User: The target is an AraC effector-binding domain-containing protein from Methanothermobacter: MIVMIGKRTLDDEKLAVITFTGPFSKTLEVLEEVSDFVSSNDKLEADGDPTVIFYTAPLKDEGRYDVGIPVKGESEGDGKVRIVTIPGHTVIFTEYSEAREEAYRKLIKYVEENRLDVIGAPREILHGDVREIQFPVVL

The starting binder is a nanobody: QLQLVESGGGLVQAGGSMRLSCAASGFTQNLSMGWHRQAPGKQRELVAKIYLELTKYDDSVKGRFTISRDNTKNTVYLQMNSLKVEDTAVYYCAAVAFTPGSNEVYWGQGTQVTVSS

Folding the sequences together gives this model.
């Protein structure tokens, strides 16, 4: 398997998110709650693949993280789901299907070798059987 | 709320060593922590930081200072070796709390390091 490091500039992104603290194994359970909120809200439309944002170390078994769905439309959240906007920024990224830790370590090594400035929490985009890890950077 | 407590500063002779510690409370396993310093009459500057497992050092301290982290104690350390008079400064611990759409930087109160010739 070839692990390729890519670079891309992202536009502003609006997400419906739930913040959870606990086992990362709860991601799909939390995602179901977000999905139910979005699908039942006639002011919102899903606009991309589910996104996980890690506010603590992603290679641990637990921590603080957001589980979200990109959305279009204008709506308030409820007492659990929040609507947030992430300003456009640049990411370096790689994809994995089974070697998650190796993928993170390769991104970390790439940042070190290229002296990049990491400016945000790492994210994982859930593309079905493949996941994309993104590090927000300044070039 | 995130709080940072530095310890370990003081007076040391040039060529000596000193270890600073910074304990964080409020968030466990912070992604980014580090040390900055401010010498008399100068602006605060980055000394070293850790993001996940990535370390970054100012060129003036590279090879002499080592940053490390104990995630079980949510504590970051700065081992300072081969100290020079120009290392004299107030050293501040910093932590970044990431949130969607913004980042917040938290600062400790600082600890004085004085290197005598």
């Amino acid at each position: 398997m070839i692990v390729m490091i890519g670079k891309r500039t992202l536009d502003d992104e609006k997400l419906a998110v739930i913040t959870f603290t606990g086992p990362f194994s709860k991601t799909l359970e939390v995602l179901e709650e977000v999905s139910d909120f979005v699908s039942s809200n006639d002011k919102l439309e899903a606009d991309g693949d589910p996104t996980v944002i890690f506010y603590t170390a992603p290679l641990k078994d637990e921590g603080r993280y957001d589980v979200g769905i990109p959305v279009k439309g204008e709506s308030e959240g409820d007492g659990k789901v929040r609507i947030v906007t992430i300003p456009g920024h640049t990411v370096i990224f790689t994809e994995y299907s089974e070697a998650r830790e190796e993928a993170y370590r390769k991104l970390i090594k790439y940042v070190e070798e290229n002296r990049l400035d990491v400016i945000g929490a790492p994210r994982e985009i859930l593309h079905g059987d493949v996941r994309e890890i993104q590090f927000p950077v300044v070039l | 709320q995130l709080q940072l407590v530095e310890s370990g500063g003081g007076l040391v002779q040039a060529g000596g060593s000193m270890r600073l510690s910074c304990a964080a409370s409020g968030f466990t396993q912070n992604l980014s922590m580090g040390w900055h310093r401010q010498a008399p009459g100068k602006q605060r500057e980055l000394v070293a930081k850790i993001y996940l497992e990535l370390t970054k050092y100012d060129d003036s301290v590279k090879g002499r200072f080592t940053i490390s982290r104990d995630n079980t104690k949510n504590t970051v350390y700065l081992q300072m070796n081969s100290l020079k008079v120009e290392d004299t400064a107030v050293y501040y611990c910093a932590a970044v709390a990431f949130t969607p759409g913004s980042n917040e930087v938290y600062w400790g109160q600082g600890t004085q390091v004085t290197v005598s010739s």

Where do they meet?

Model: All structures and binding effects here are computed, not measured. Numbering runs sequentially along each chain, without an antibody scheme.

The binder's CDR1 lies against the target loop carrying Tyr55 and Thr56. All three CDRs touch a second target loop, Asp117 to Pro122, and CDR2 also reaches the target helix bearing Ile108, Val111 and Glu112. Each variant is compared with the parent sequence, meaning the best design so far.

User: Is binding gained or reduced with aspartate in place of Asn30?

Model: Gained, by a large predicted margin. This CDR1 asparagine has no steady partner. Aspartate hydrogen-bonds with the backbone of the target's Tyr55 and Ala57, rests against Thr56 and forms a salt bridge with Lys60. A short, negatively charged side chain probably suits this loop's backbone and nearby lysine. The variant becomes the parent sequence.

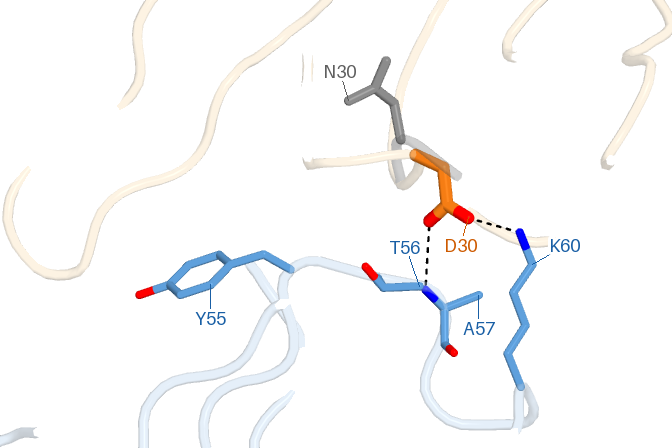
Aspartate (orange) in place of the binder's Asn30 (gray), with target residues Tyr55, Thr56, Ala57 and Lys60 in blue. These views use one predicted model apiece and draw its polar contacts as dashes; the text goes by what most predictions agree on, which may be fewer bonds.

User: How does alanine in place of Tyr51 alter the way the binder recognises the target?

Model: Predicted recognition worsens sharply. The CDR2 tyrosine lies against the target's Val118 and hydrogen-bonds to the backbone of Gly120. With alanine, no reliable binding arrangement emerges, plausibly because a methyl group replaces neither the ring nor its hydroxyl.

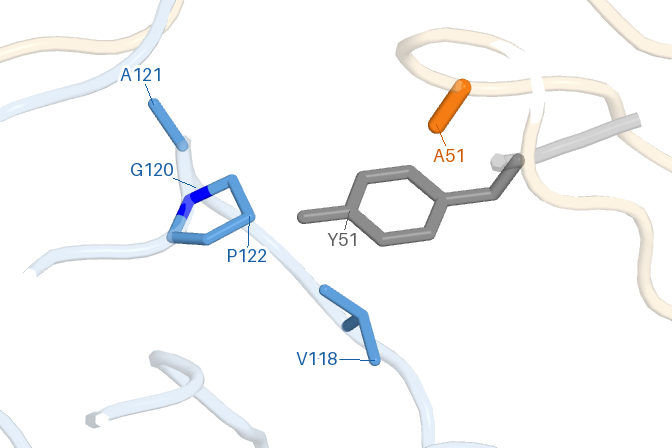
Alanine in place of the binder's Tyr51, with target residues Val118, Gly120, Ala121 and Pro122.

User: Would tyrosine in place of Phe98 hurt the binder's grip on the target?

Model: No, binding is expected to hold steady. In CDR3, phenylalanine covers the target's Tyr55, Ile119, Gly120 and Ala121, and tyrosine keeps all but Ile119. The shared ring seems to be what matters, with no evident benefit from the hydroxyl. Phe98 stays.

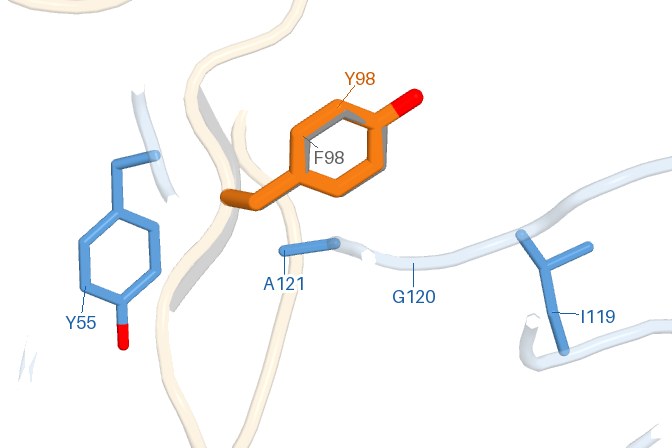
Tyrosine in place of the binder's Phe98, with target residues Tyr55, Ile119, Gly120 and Ala121.

User: What happens to affinity with phenylalanine in place of Leu31?

Model: Predicted affinity falls. This CDR1 leucine touches both target loops, at Tyr55, Ala121 and Pro122, whereas phenylalanine finds no lasting contact. The binder's Asp30 also loses its salt bridge, and its Tyr51 loses the hydrogen bond to target Gly120. The ring may be too bulky for the space leucine fills.

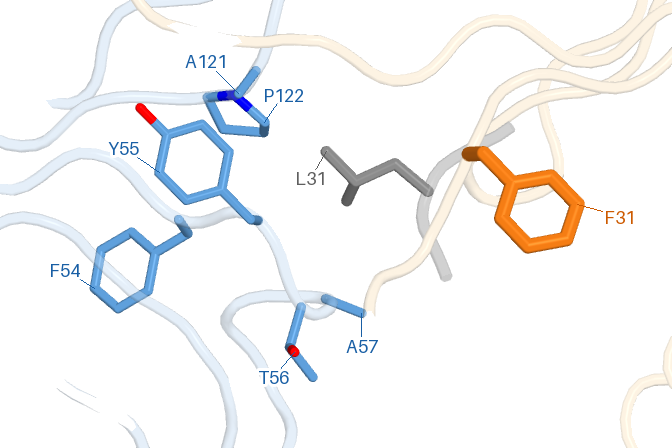
Phenylalanine in place of the binder's Leu31, with target residues including Tyr55, Ala121 and Pro122.

User: Is binding gained or reduced with tryptophan in place of Glu53 and leucine in place of Asn103?

Model: Greatly reduced, in the prediction. In CDR2, Glu53 only grazes the target's Ile108, while tryptophan settles against it and Pro58. In CDR3, however, leucine loses the hydrogen bond from Asn103 to the backbone of target Ile119, and some CDR1 packing disappears too. The loss cannot be assigned to either substitution alone.

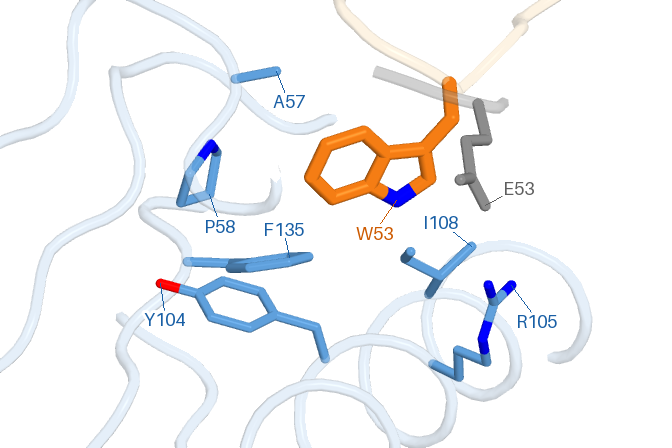
Tryptophan in place of the binder's Glu53, with target residues including Pro58, Arg105 and Ile108.

User: How does asparagine in place of Phe98 alter recognition?

Model: Modelled recognition becomes much worse. The ring's packing across the target's Tyr55 and Ile119 to Ala121 gives way to a complex that cannot be placed with confidence. Since tyrosine is tolerated, this patch probably needs a broad ring surface that a small polar amide lacks.

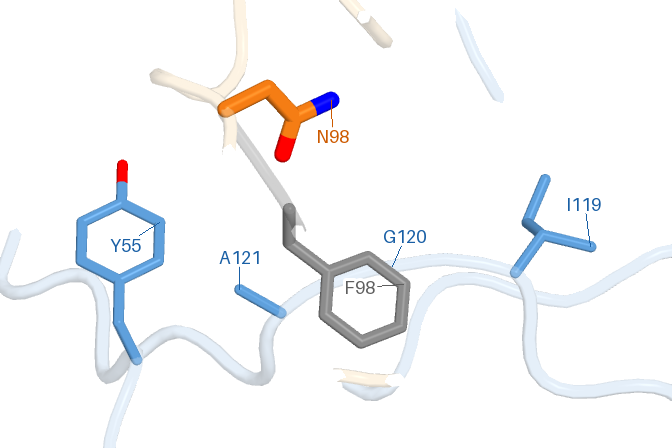
Asparagine in place of the binder's Phe98, with target residues Tyr55, Ile119, Gly120 and Ala121.

User: Would asparagine in place of Asp30, with tyrosine in place of Lys56, hurt the grip?

Model: Yes, it is predicted to weaken binding severely. In the parent sequence, Asp30 holds the target's Tyr55 loop, and Lys56 in CDR2 forms a salt bridge with target Asp117. The variant has no dependable bound structure. Asparagine at position 30 already compares poorly with aspartate, so that reversal could suffice, leaving the tyrosine's effect unknown.

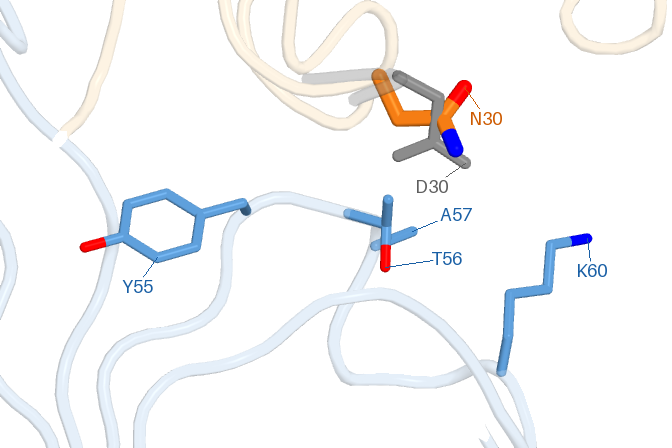
Asparagine in place of the binder's Asp30, with target residues Tyr55, Thr56, Ala57 and Lys60.

User: What happens to affinity with glycine in place of Asp30 and isoleucine in place of Pro100?

Model: Computed affinity falls steeply. In CDR3, isoleucine keeps proline's contacts with the target's strand residues Val84 and Ile86, adds Val17 and Ile53, and bonds through its backbone to target Tyr55. Glycine, though, keeps none of aspartate's contacts. That loss probably outweighs the added packing, although the substitutions are not tested apart.

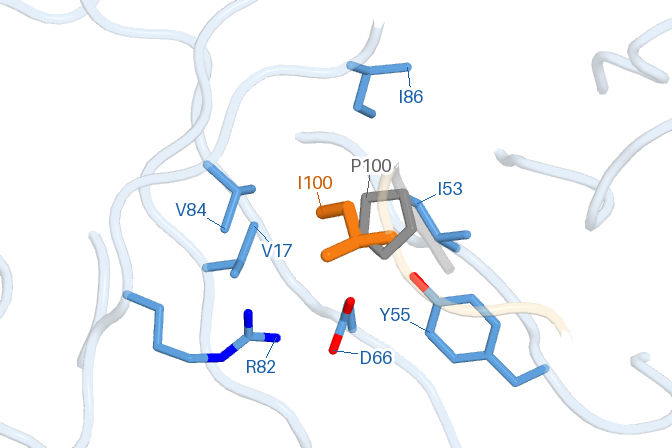
Isoleucine in place of the binder's Pro100, with target residues including Val17, Ile53, Tyr55, Val84 and Ile86.

User: Is binding gained or reduced with isoleucine in place of Asn103?

Model: Predicted binding is reduced. Asparagine hydrogen-bonds to the backbone of target Ile119, which isoleucine's hydrocarbon side chain cannot do, and no steady contact replaces that bond. The binder's Leu31 also loses its packing. Leucine likewise finds no partner at position 103, suggesting that a polar group is useful there.

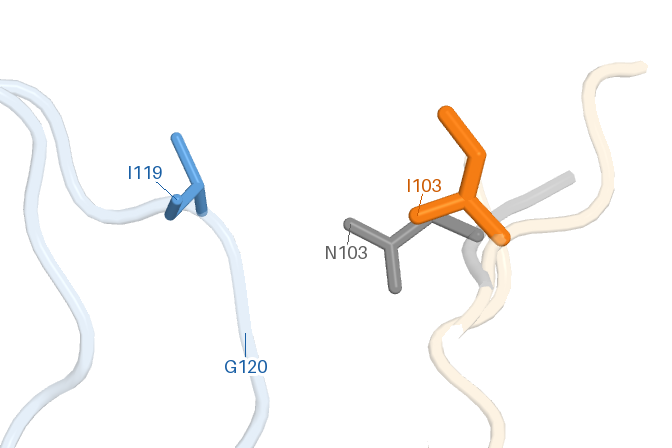
Isoleucine in place of the binder's Asn103, with target residues Ile119 and Gly120.

User: How do isoleucine in place of Thr28 and tyrosine in place of Gly101 alter recognition?

Model: Predicted recognition is essentially unchanged. In CDR1, isoleucine gives up threonine's hydrogen bond and packing with target Arg64. In CDR3, glycine only brushes the target's Thr85 and Pro87, while tyrosine bonds to the backbone of Ile83 and leans on Val84. The effects may cancel, or both may be small. Neither substitution is kept.

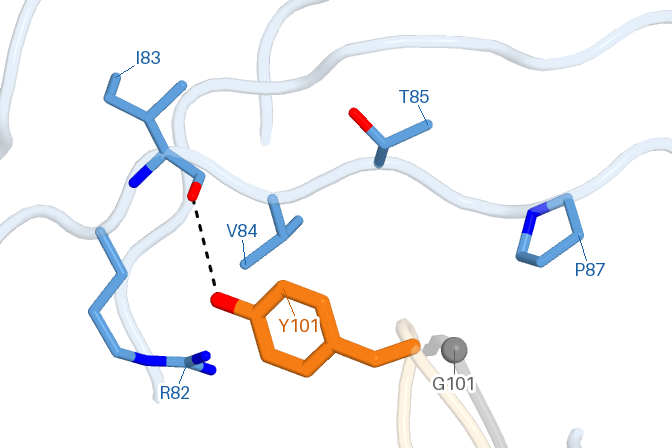
Tyrosine in place of the binder's Gly101, with target residues including Ile83, Val84, Thr85 and Pro87.

User: Would glutamine in place of Asp30, with leucine in place of Asn103, hurt the grip?

Model: Yes, binding is expected to weaken greatly. The parent residues hydrogen-bond to the backbone of both target loops, and without them the binder's placement is uncertain. Glutamine is longer than aspartate and uncharged, while leucine has no polar tip, so either or both could be responsible.

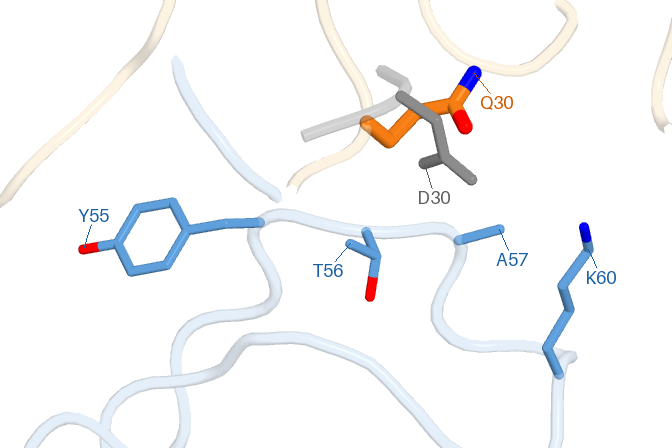
Glutamine in place of the binder's Asp30, with target residues Tyr55, Thr56, Ala57 and Lys60.

User: What happens to affinity with alanine in place of Pro100?

Model: Predicted affinity rises. Proline's packing against the target's Val84 and Ile86 is exchanged for a hydrogen bond from alanine's backbone to target Tyr55. Removing proline frees a backbone NH and relaxes the loop, which may explain why isoleucine makes this bond too. The gain comes even though the binder's Asp30 loses its salt bridge with target Lys60. Ala100 joins Asp30 in the parent sequence.

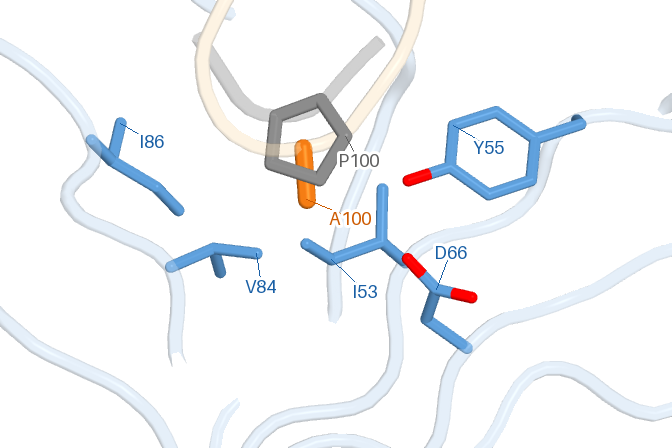
Alanine in place of the binder's Pro100, with target residues including Tyr55, Val84 and Ile86.

User: Is binding gained or reduced with histidine in place of Tyr51 and tyrosine in place of Gly101?

Model: Much reduced, according to the prediction. Histidine still touches target Val118 but loses Pro122, which Tyr51 reaches in this parent sequence. Position 101 merely skims the target's Thr85 and Pro87 either way. Given the alanine result at position 51, the smaller ring is the likelier cause, but these modest contact changes do not explain so large a drop.

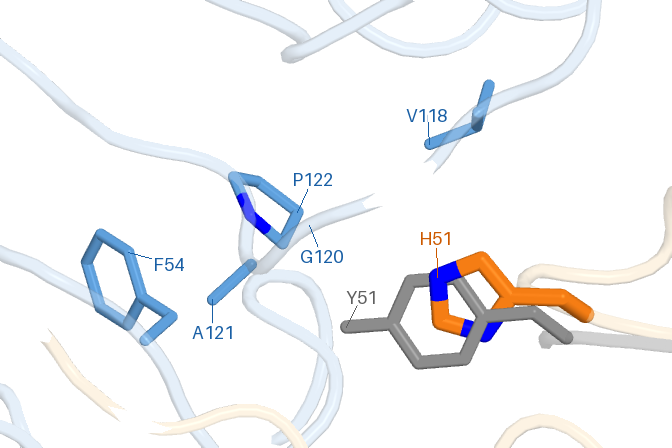
Histidine in place of the binder's Tyr51, with target residues including Val118, Gly120 and Pro122.

User: How do serine in place of Lys49 and tyrosine in place of Lys56 alter recognition?

Model: Computed recognition worsens. In CDR2, Lys49 forms a salt bridge with target Asp117, which the short, neutral serine hardly reaches. At position 56, tyrosine keeps lysine's packing against that aspartate and adds target Arg115. Removing both positive charges beside an acidic residue may be the cost, though their shares are unresolved.

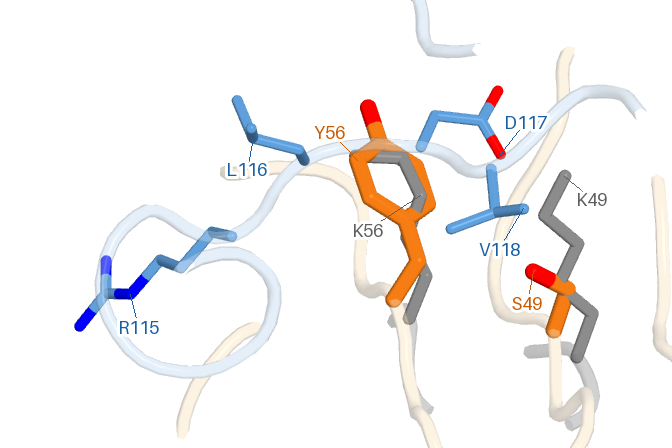
Tyrosine and serine in place of the binder's Lys56 and Lys49, respectively, with target residues Arg115 to Val118.

User: Would asparagine in place of Phe98, with serine in place of Ala100, hurt the grip?

Model: Yes, modelled binding is far weaker. Serine keeps the backbone bond to target Tyr55, adds hydrogen bonds to the target's Tyr55 and Asp66, and touches Val84. Asparagine meets the target's Tyr55 and Gly120 but loses the ring's contacts with Ile119 and Ala121. It is damaging on its own, so it probably dominates here.

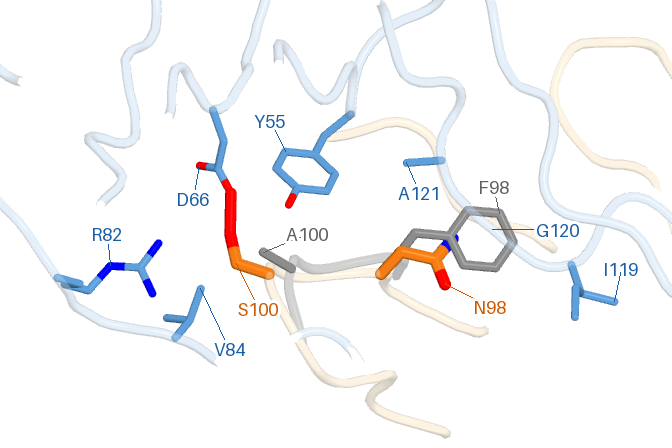
Serine and asparagine in place of the binder's Ala100 and Phe98, respectively, with target residues including Tyr55, Asp66 and Ile119 to Ala121.

User: What happens to affinity with isoleucine in place of Thr28 and phenylalanine in place of Lys56?

Model: Predicted affinity rises. In this parent sequence, Thr28 only grazes the target's Thr56 and Arg64, and isoleucine has no steady partner. Phenylalanine keeps lysine's packing against target Asp117 and extends it to Leu116, while the binder's Lys49 still supplies the salt bridge. The added nonpolar contact is a plausible explanation, but neither substitution is tested alone. Both are carried forward.

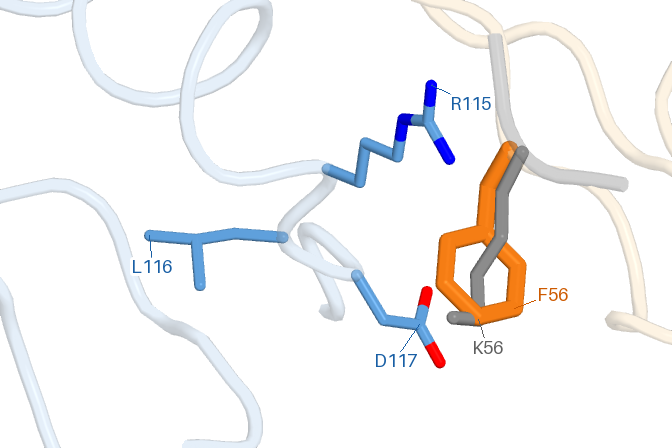
Phenylalanine in place of the binder's Lys56, with target residues Arg115, Leu116 and Asp117.

User: Which design ranks highest overall?

Model: The one combining Ile28, Asp30, Phe56 and Ala100. Its interface is modelled with confidence, and its predicted binding is far better than the starting design's.

Its sequence is: QLQLVESGGGLVQAGGSMRLSCAASGFIQDLSMGWHRQAPGKQRELVAKIYLELTFYDDSVKGRFTISRDNTKNTVYLQMNSLKVEDTAVYYCAAVAFTAGSNEVYWGQGTQVTVSS

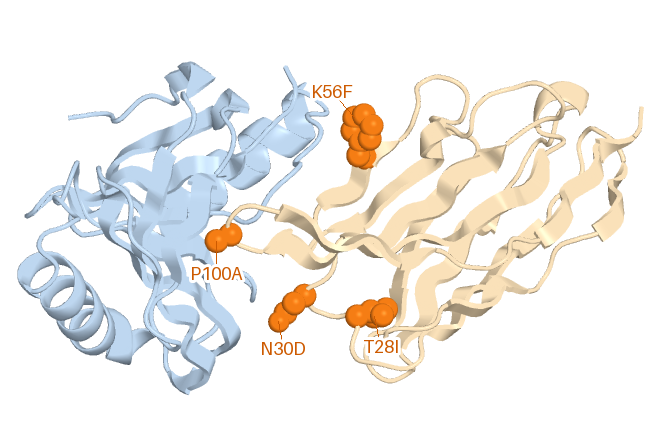
The whole final complex, with the target pale blue, the binder pale orange and side chains that differ from the start as orange spheres.

User: What does this target want from a binder?

Model: The predictions favor a binder that holds both target loops. At the Tyr55 loop, they favor aspartate at binder position 30, whose exact bonds vary between designs, and alanine over proline at 100, apparently for its available backbone. Across the target's Val118 to Pro122, they favor aromatic rings: tyrosine at binder position 51 and phenylalanine or tyrosine at 98.

Beside target Asp117, the favored design pairs a positive Lys49 with a nonpolar Phe56, although the evidence for each comes from paired substitutions. The binder's Leu52 and Leu54 add packing, the latter on the target helix, but are never varied.

The predictions also prefer leucine to phenylalanine at binder position 31 and asparagine to a hydrophobic residue at 103, though neither position is among the final design's main contacts. They argue against shrinking the rings at 51 and 98, replacing Asp30, or counting on extra contacts elsewhere to make up for those losses.